Student: The target is bacterial tRNA-specific adenosine deaminase.

Target sequence: MKFALHLAKKSYRRGEIPVGAVVVLHGKVVGYGYNLKETLNDATEHAELRALKMAAKTLGTYHLEGTKMYTTLEPCAMCAGAMILFRIDKLIIGAKSPRMGAAGSNLNILDREGFNHKVKVEYSIYGDECSKLISKFFKNVRRNKNL

Starting minibinder sequence: DVTYEDIFDALDAGDVDVVEEALEEYLSEYIEEFKDRGVSIKTILEVLIQFLDEKYDYVEDKKEEGELDEEYVEEAQELIEEFKEKLEELLKQQ

Predicted starting complex, target first:
Amino acid sequence: MKFALHLAKKSYRRGEIPVGAVVVLHGKVVGYGYNLKETLNDATEHAELRALKMAAKTLGTYHLEGTKMYTTLEPCAMCAGAMILFRIDKLIIGAKSPRMGAAGSNLNILDREGFNHKVKVEYSIYGDECSKLISKFFKNVRRNKNL
Amino acid sequence: DVTYEDIFDALDAGDVDVVEEALEEYLSEYIEEFKDRGVSIKTILEVLIQFLDEKYDYVEDKKEEGELDEEYVEEAQELIEEFKEKLEELLKQQ
């Protein structure tokens, strides 16, 4: 989770929602990303999707069985669906996302019956630090708009 | 086996010799394993160079936050750049 938090801080400094994601195979980083949605003017440039695409490019395949993802924020429905398509084994989440979360908060795409792949979900001990970074971001955005 | 988490733990420990040993093992294990998996040497080197760039930024951020000593960070960044330069030289030969 330390690397995902570092990436989230990079996103924060760019004025993006501070999300970082890392894909790991056998303890080695094969993909990572941070949120660039506003910077690239593309609503799909989420940290999780960027990390999955990099991991697939690194490994030369979209078959990512055996991999784990660390993400600082509970994935949205798009990224949860992508994790199934890429067939990752495990997802470790920092902070919950009550409004947009698709791994247990708003809905749970990863635990639905009928999909031919299941992603194990865990929560990190860094959950409070991840939540604080996100809260700090939205406080600063609100303050800047009032100034 | 040396994991990416061991690298971050070594960087946080503030000991350049520990960082050097951890990086040597991580890079060596990465190259060996992913070559055996059939990943091209070019892809392996590009990924490892990006990984080292992020470690450079990580210790810089920790210095600015007051969590790591400035003299240590300078030494760690020099070490990271030495490893990166070796990988970049190998990449040019591809």

Tutor: The structures and binding outcomes here are all predictions, with no measurements behind them.

Student: Where does the binder variant Y30->N/E33->K/Q50->D/D61->K stand relative to the starting sequence?

Tutor: Far behind in predicted binding. Originally, binder Y30 rests against target K28 and hydrogen-bonds to the target's V29 backbone, E33 hydrogen-bonds to target H26, Q50 grazes target Y32 and M54, and D61 pairs with target R13. The variant has no reliable pose. Reversing charges may hurt, but no edit can be blamed alone.

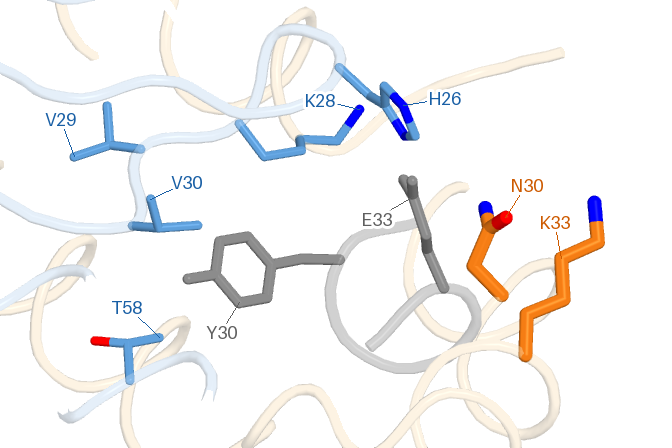
Y30->N/E33->K overlaid on the parent pose near target H26, K28 and V29, with old side chains gray, new ones orange and target residues blue. Each close-up shows one of several predicted models, with close polar atoms joined by dashes; the description keeps to bonds found in a majority of the models.

Student: In which direction does Y58->R push binding?

Tutor: Sharply downward, in the prediction. The binder's tyrosine lies against target H6, and with arginine no clear docking emerges. A positive charge probably suits this target helix poorly, since it already carries K9, K10 and R13.

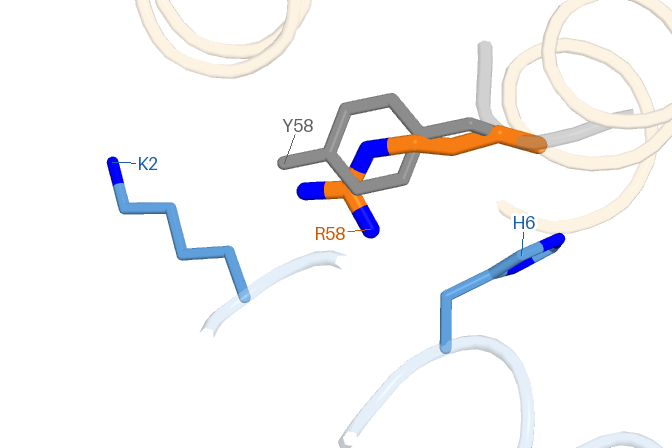
Y58->R beside target K2 and H6.

Student: Should D12->N be avoided?

Tutor: Yes, predicted binding drops steeply. Binder D12 forms a salt bridge with target K2, and the variant cannot be placed with confidence. Asparagine is similar in size but neutral, which suggests that the charge matters.

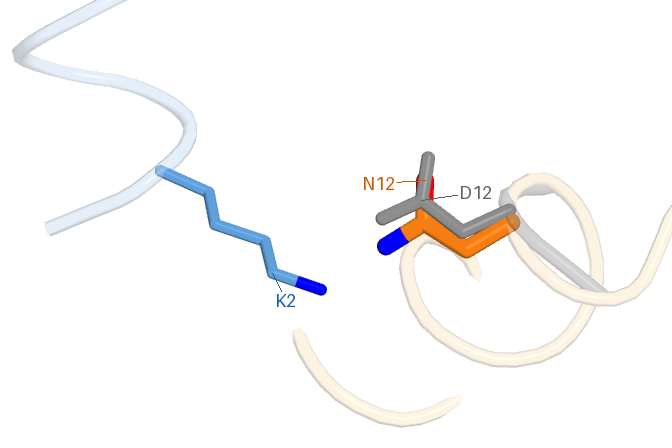
D12->N overlaid on the parent pose beside target K2.

Student: So if I introduce F8->N/E29->F/V39->L/F51->L, does binding go down?

Tutor: Yes, it is predicted to fall a long way. In the parent sequence, F8 touches target K2 and F3, E29 pairs with target K28, V39 meets target L59, and F51 meets target V29. The variant's placement is uncertain. Losing aromatic surface and losing the charge pair could both contribute.

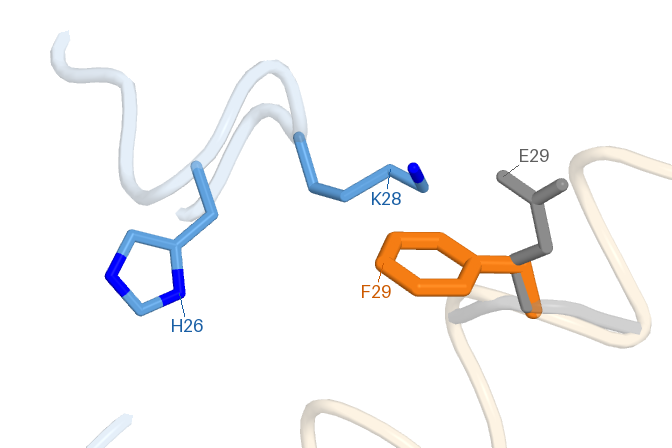
E29->F overlaid on the parent pose near target H26 and K28.

Student: Does R37->A retain, exceed or fall short of the parent sequence's binding?

Tutor: It falls far short, as modelled. Binder R37 leans on target L25, and the alanine variant finds no dependable pose. Arginine's long hydrocarbon stem may cover the leucine in a way a methyl group cannot.

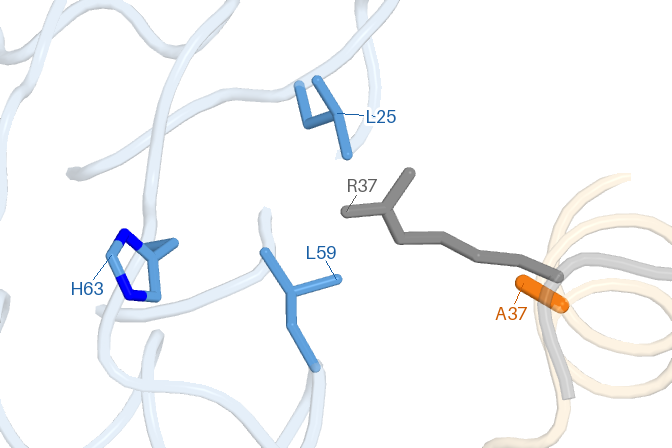
R37->A near target L25, L59 and H63.

Student: Where does F8->K/Y26->W/Y30->A/E54->K stand against the parent sequence?

Tutor: Far behind, by prediction. Binder Y26 and Y30 both contact target K28 and hydrogen-bond to the target's V29 backbone. Binder E54 touches target F3 and Y32, hydrogen-bonds to target H6 and pairs with target K10. No trustworthy pose remains, perhaps because the tyrosine hydroxyls are gone and the new lysines would face target K2 and K10.

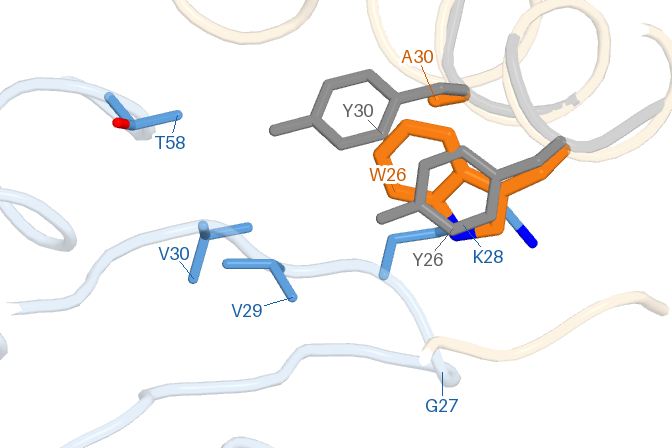
Y26->W/Y30->A overlaid on the parent pose near target K28, V29 and V30.

Student: Which way does F34->D push binding?

Tutor: Steeply downward, as computed. Binder F34 nestles among target L25, K28, V30 and L59. The variant has no settled placement, plausibly because burying a carboxylate in this largely hydrophobic patch is costly.

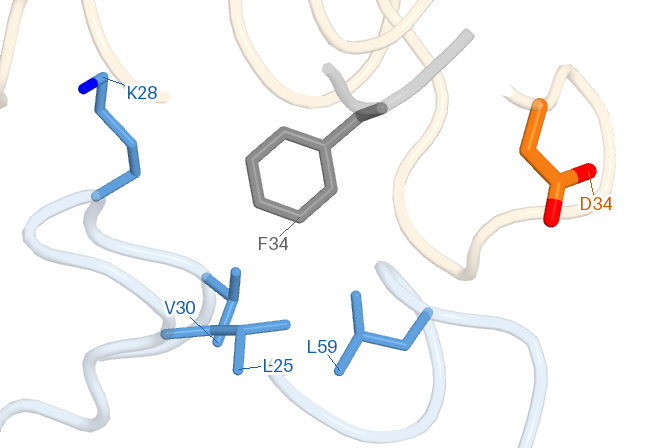
F34->D overlaid on the parent pose among target L25, K28, V30 and L59.

Student: Should I avoid D57->N?

Tutor: Yes, expected binding drops greatly. Binder D57 makes a salt bridge with target K10, whereas asparagine keeps no lasting contact and the binder shifts position. The negative charge seems to help anchor its third helix.

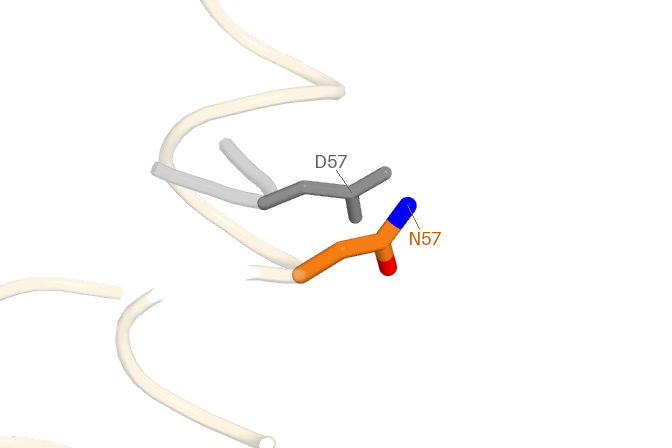
D57->N, with the parent binder overlaid on the variant's pose.

Student: If I introduce V47->A, does binding go down?

Tutor: Yes, the predicted loss is large. Binder V47, also in the third helix, sits against target T58, and the alanine variant lacks a convincing pose. Valine's branches may fill space that alanine leaves empty.

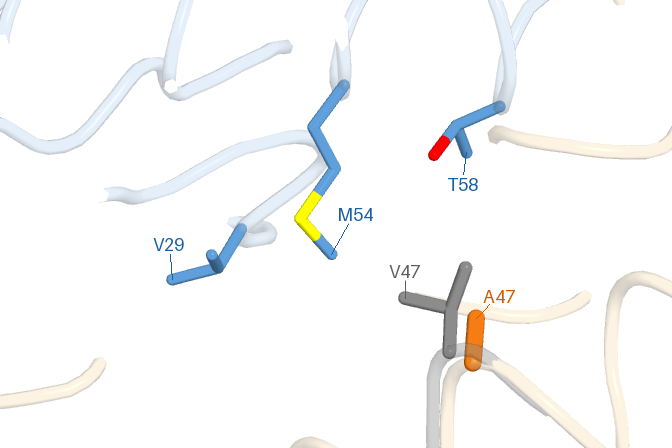
V47->A overlaid on the parent pose near target V29, M54 and T58.

Student: Does Y4->H retain, exceed or fall short of the parent sequence's binding?

Tutor: It exceeds it in the prediction. In the binder's first helix, histidine keeps tyrosine's contacts with target V24, V29 and Y70 and the backbone-to-backbone hydrogen bond with target G27. It gives up target F3 but adds a hydrogen bond to that same glycine's backbone, which may explain the gain. This variant replaces the start as the parent sequence.

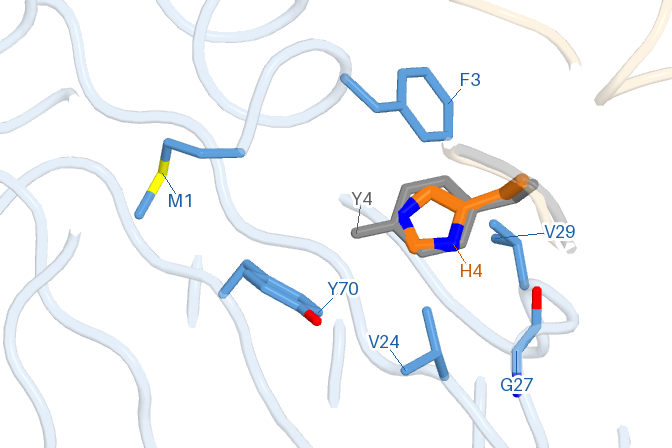
Y4->H among target F3, V24, G27, V29 and Y70.

Student: Where does V2->D/Y26->E/V47->Q/E54->I stand relative to that parent sequence?

Tutor: Far behind in modelled binding. In the parent, V2 makes a backbone hydrogen bond with target K28, and V47 touches target M54 and T58. The variant cannot be reliably positioned. Losing binder Y26's ring or E54's salt bridge could hurt, as could a polar residue at 47, but the effects are entangled.

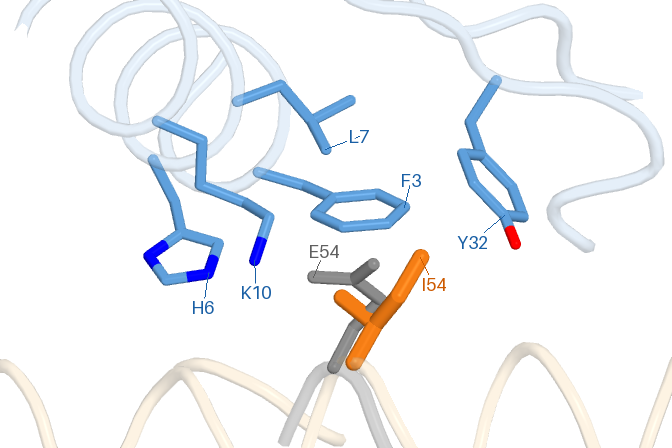
E54->I near target F3, H6, K10 and Y32.

Student: In which direction does T3->V/Y26->F/E29->S/E54->D move binding?

Tutor: Strongly downward, by prediction. Binder T3 normally touches target G27, and the variant's docking is unresolved. Though the edits look mild, phenylalanine lacks the hydroxyl for the target's V29 backbone, serine lacks the charge for target K28, and aspartate may not reach E54's partners.

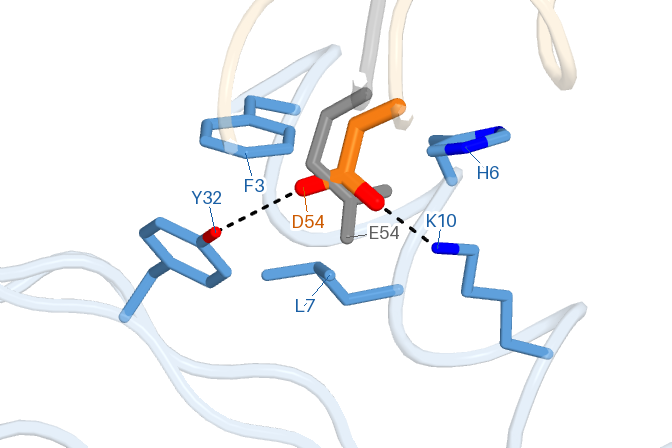
E54->D near target F3, H6, K10 and Y32.

Student: Should L27->I/I41->M/Q50->M/D57->E be avoided?

Tutor: No, it boosts predicted binding. Binder E57 keeps the salt bridge to target K10, adds one to target R13, and lies against target H6 and K10. Binder M50 retains the contact with target Y32 and adds target M54. Binder positions 27 and 41 have no stable target contact before or after, and H4 loses its added hydrogen bond. Longer reach at 57 and hydrophobic packing at 50 may both help, though neither is isolated. All four edits join the parent sequence.

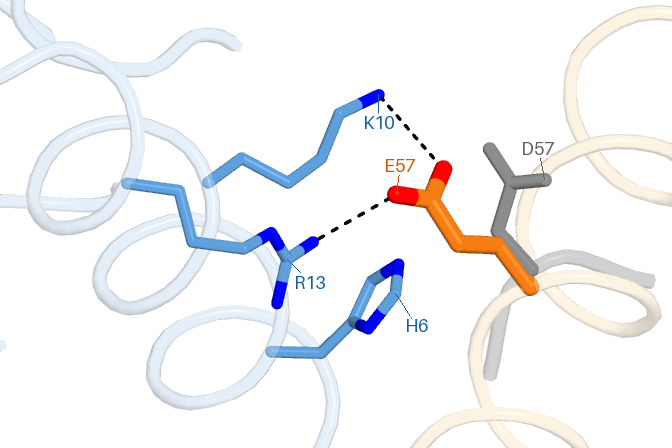
D57->E beside target H6, K10 and R13.

Student: So if I introduce D61->T, does binding go down?

Tutor: No, it is predicted to hold steady. The salt bridge to target R13 disappears, and threonine only brushes target H6, K9 and R13, while binder H4 regains contact with target Y70. Binder E57 also pairs with target R13, perhaps making D61 dispensable. The edit is not carried forward.

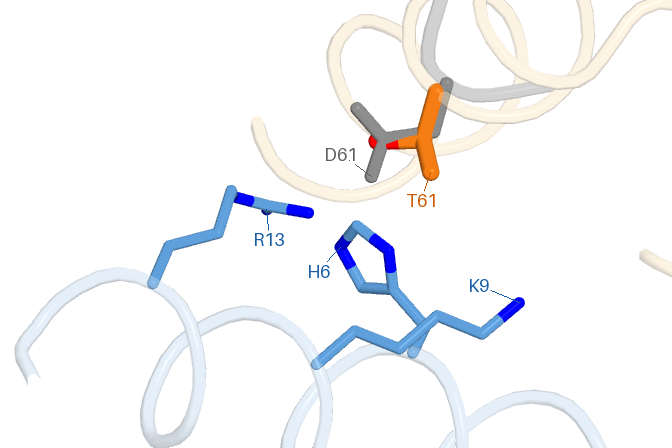
D61->T near target H6, K9 and R13.

Student: Does V2->M/H4->F/Y30->H/E33->L retain, exceed or fall short of the parent sequence's binding?

Tutor: It falls short, as computed. Binder M2 and H30 preserve the earlier contacts, F4 adds target F3, V22 and Y70, and F51 gains target F3. Binder L33 touches target H26 and K28 but loses the hydrogen bond to that histidine. This loss may matter, though the contacts do not clearly explain a decline amid so much added packing.

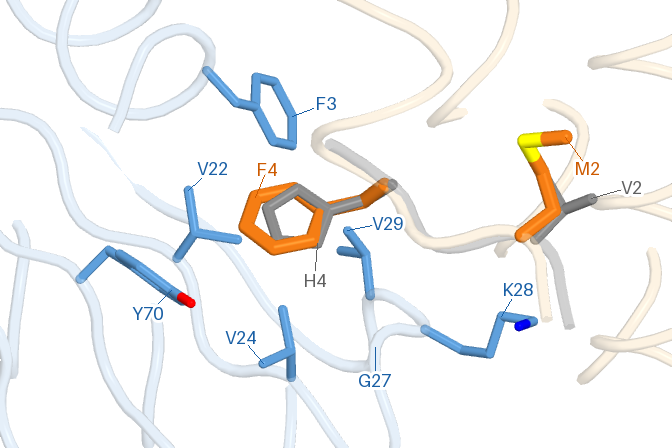
V2->M/H4->F near target F3, V22, V24, K28 and Y70.

Student: Where does D9->N/E24->R/R37->K/E71->K stand?

Tutor: About level with the parent sequence in predicted binding. Binder N9 trades a salt bridge with target K2 for a hydrogen bond, and positions 24 and 71 make no persistent target contact. Binder K37 still leans on target L25, consistent with a need for a long stem. The parent sequence stays unchanged.

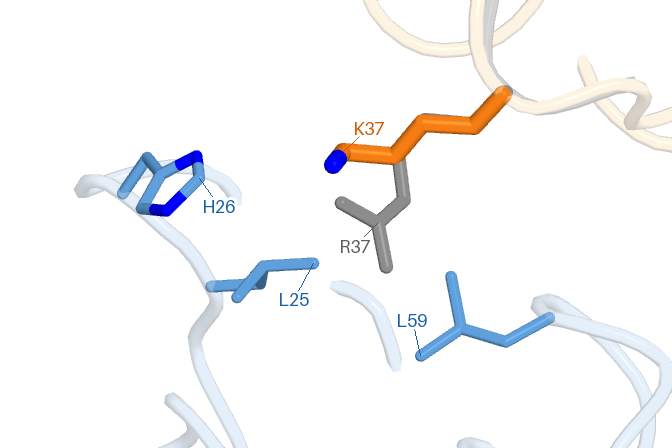
R37->K near target L25, H26 and L59.

Student: In which direction does F34->M push binding?

Tutor: Nowhere much; the prediction stays put. Of phenylalanine's partners, methionine keeps only target V30, while binder H4 picks up target Y70. Given the aspartate result, hydrophobicity seems to matter more here than a ring. The parent sequence keeps F34.

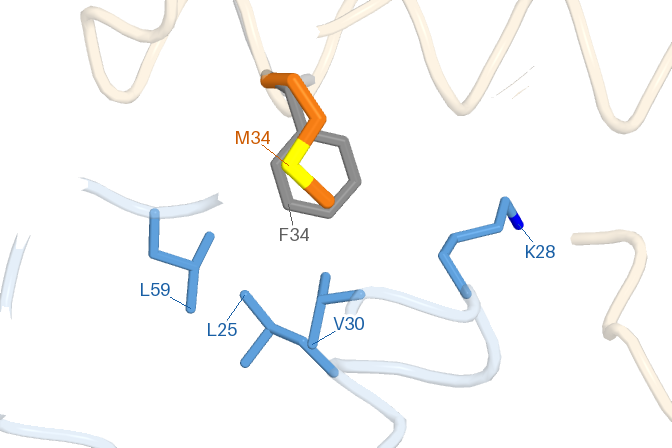
F34->M among target L25, K28, V30 and L59.

Student: Should E33->L/R37->N/E54->R/E65->Y be avoided?

Tutor: Yes, modelled binding drops heavily. Binder L33 loses the hydrogen bond to target H26, N37 leaves target L25, and Y65 loses the salt bridge to target K9. Binder R54 still touches target F3 and Y32 and hydrogen-bonds to target H6 and Y32, but puts a positive charge beside target K10. Together these costs probably outweigh any relief from binder K62 no longer sitting near target K9.

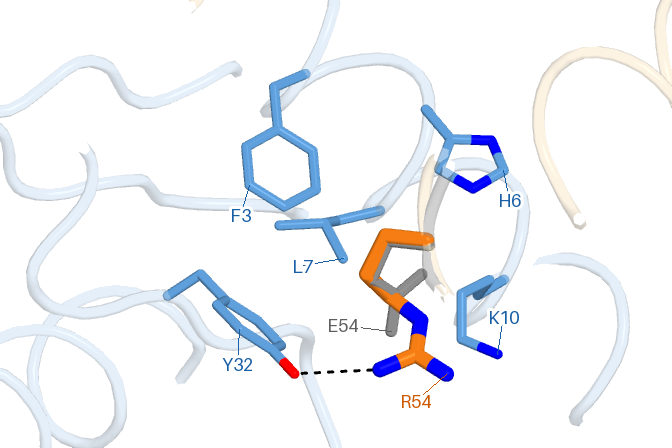
E54->R near target F3, H6, K10 and Y32.

Student: Which design comes out best overall?

Tutor: The one carrying Y4->H/L27->I/I41->M/Q50->M/D57->E, which has a confidently modelled interface and better predicted binding than the start.

Final sequence: DVTHEDIFDALDAGDVDVVEEALEEYISEYIEEFKDRGVSMKTILEVLIMFLDEKYEYVEDKKEEGELDEEYVEEAQELIEEFKEKLEELLKQQ

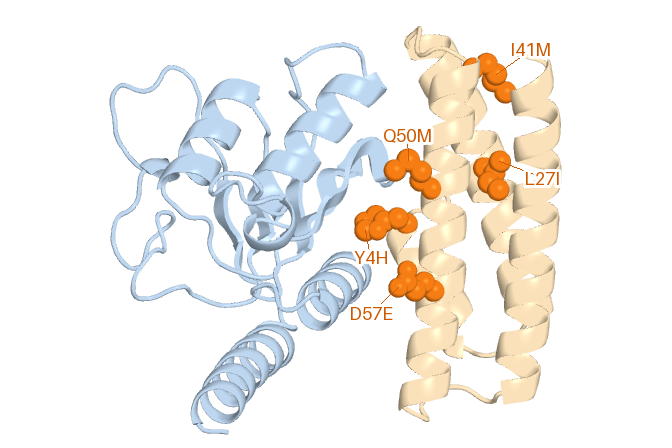
The final complex, with the target pale blue, the binder pale orange and side chains that differ from the start as orange spheres.

Student: What does this target want from a binder?

Tutor: The predictions favor acidic residues facing its positive helix: D12 for target K2, and an acid at 57 for target K10, with glutamate also reaching target R13. They favor histidine over tyrosine at 4, a large hydrophobic residue at 34, a long side chain at 37, valine over alanine at 47 and tyrosine over arginine at 58. Binder Y26, E29, Y30, E33, M50 and E54 also look useful, though their evidence comes only from combined edits.

The charges at binder positions 9 and 61 appear more negotiable. The predictions argue against neutralizing 12 or 57, putting an acid at 34, trimming 37 or 47 to alanine, or pointing new positive charges at the target's lysine-rich helix.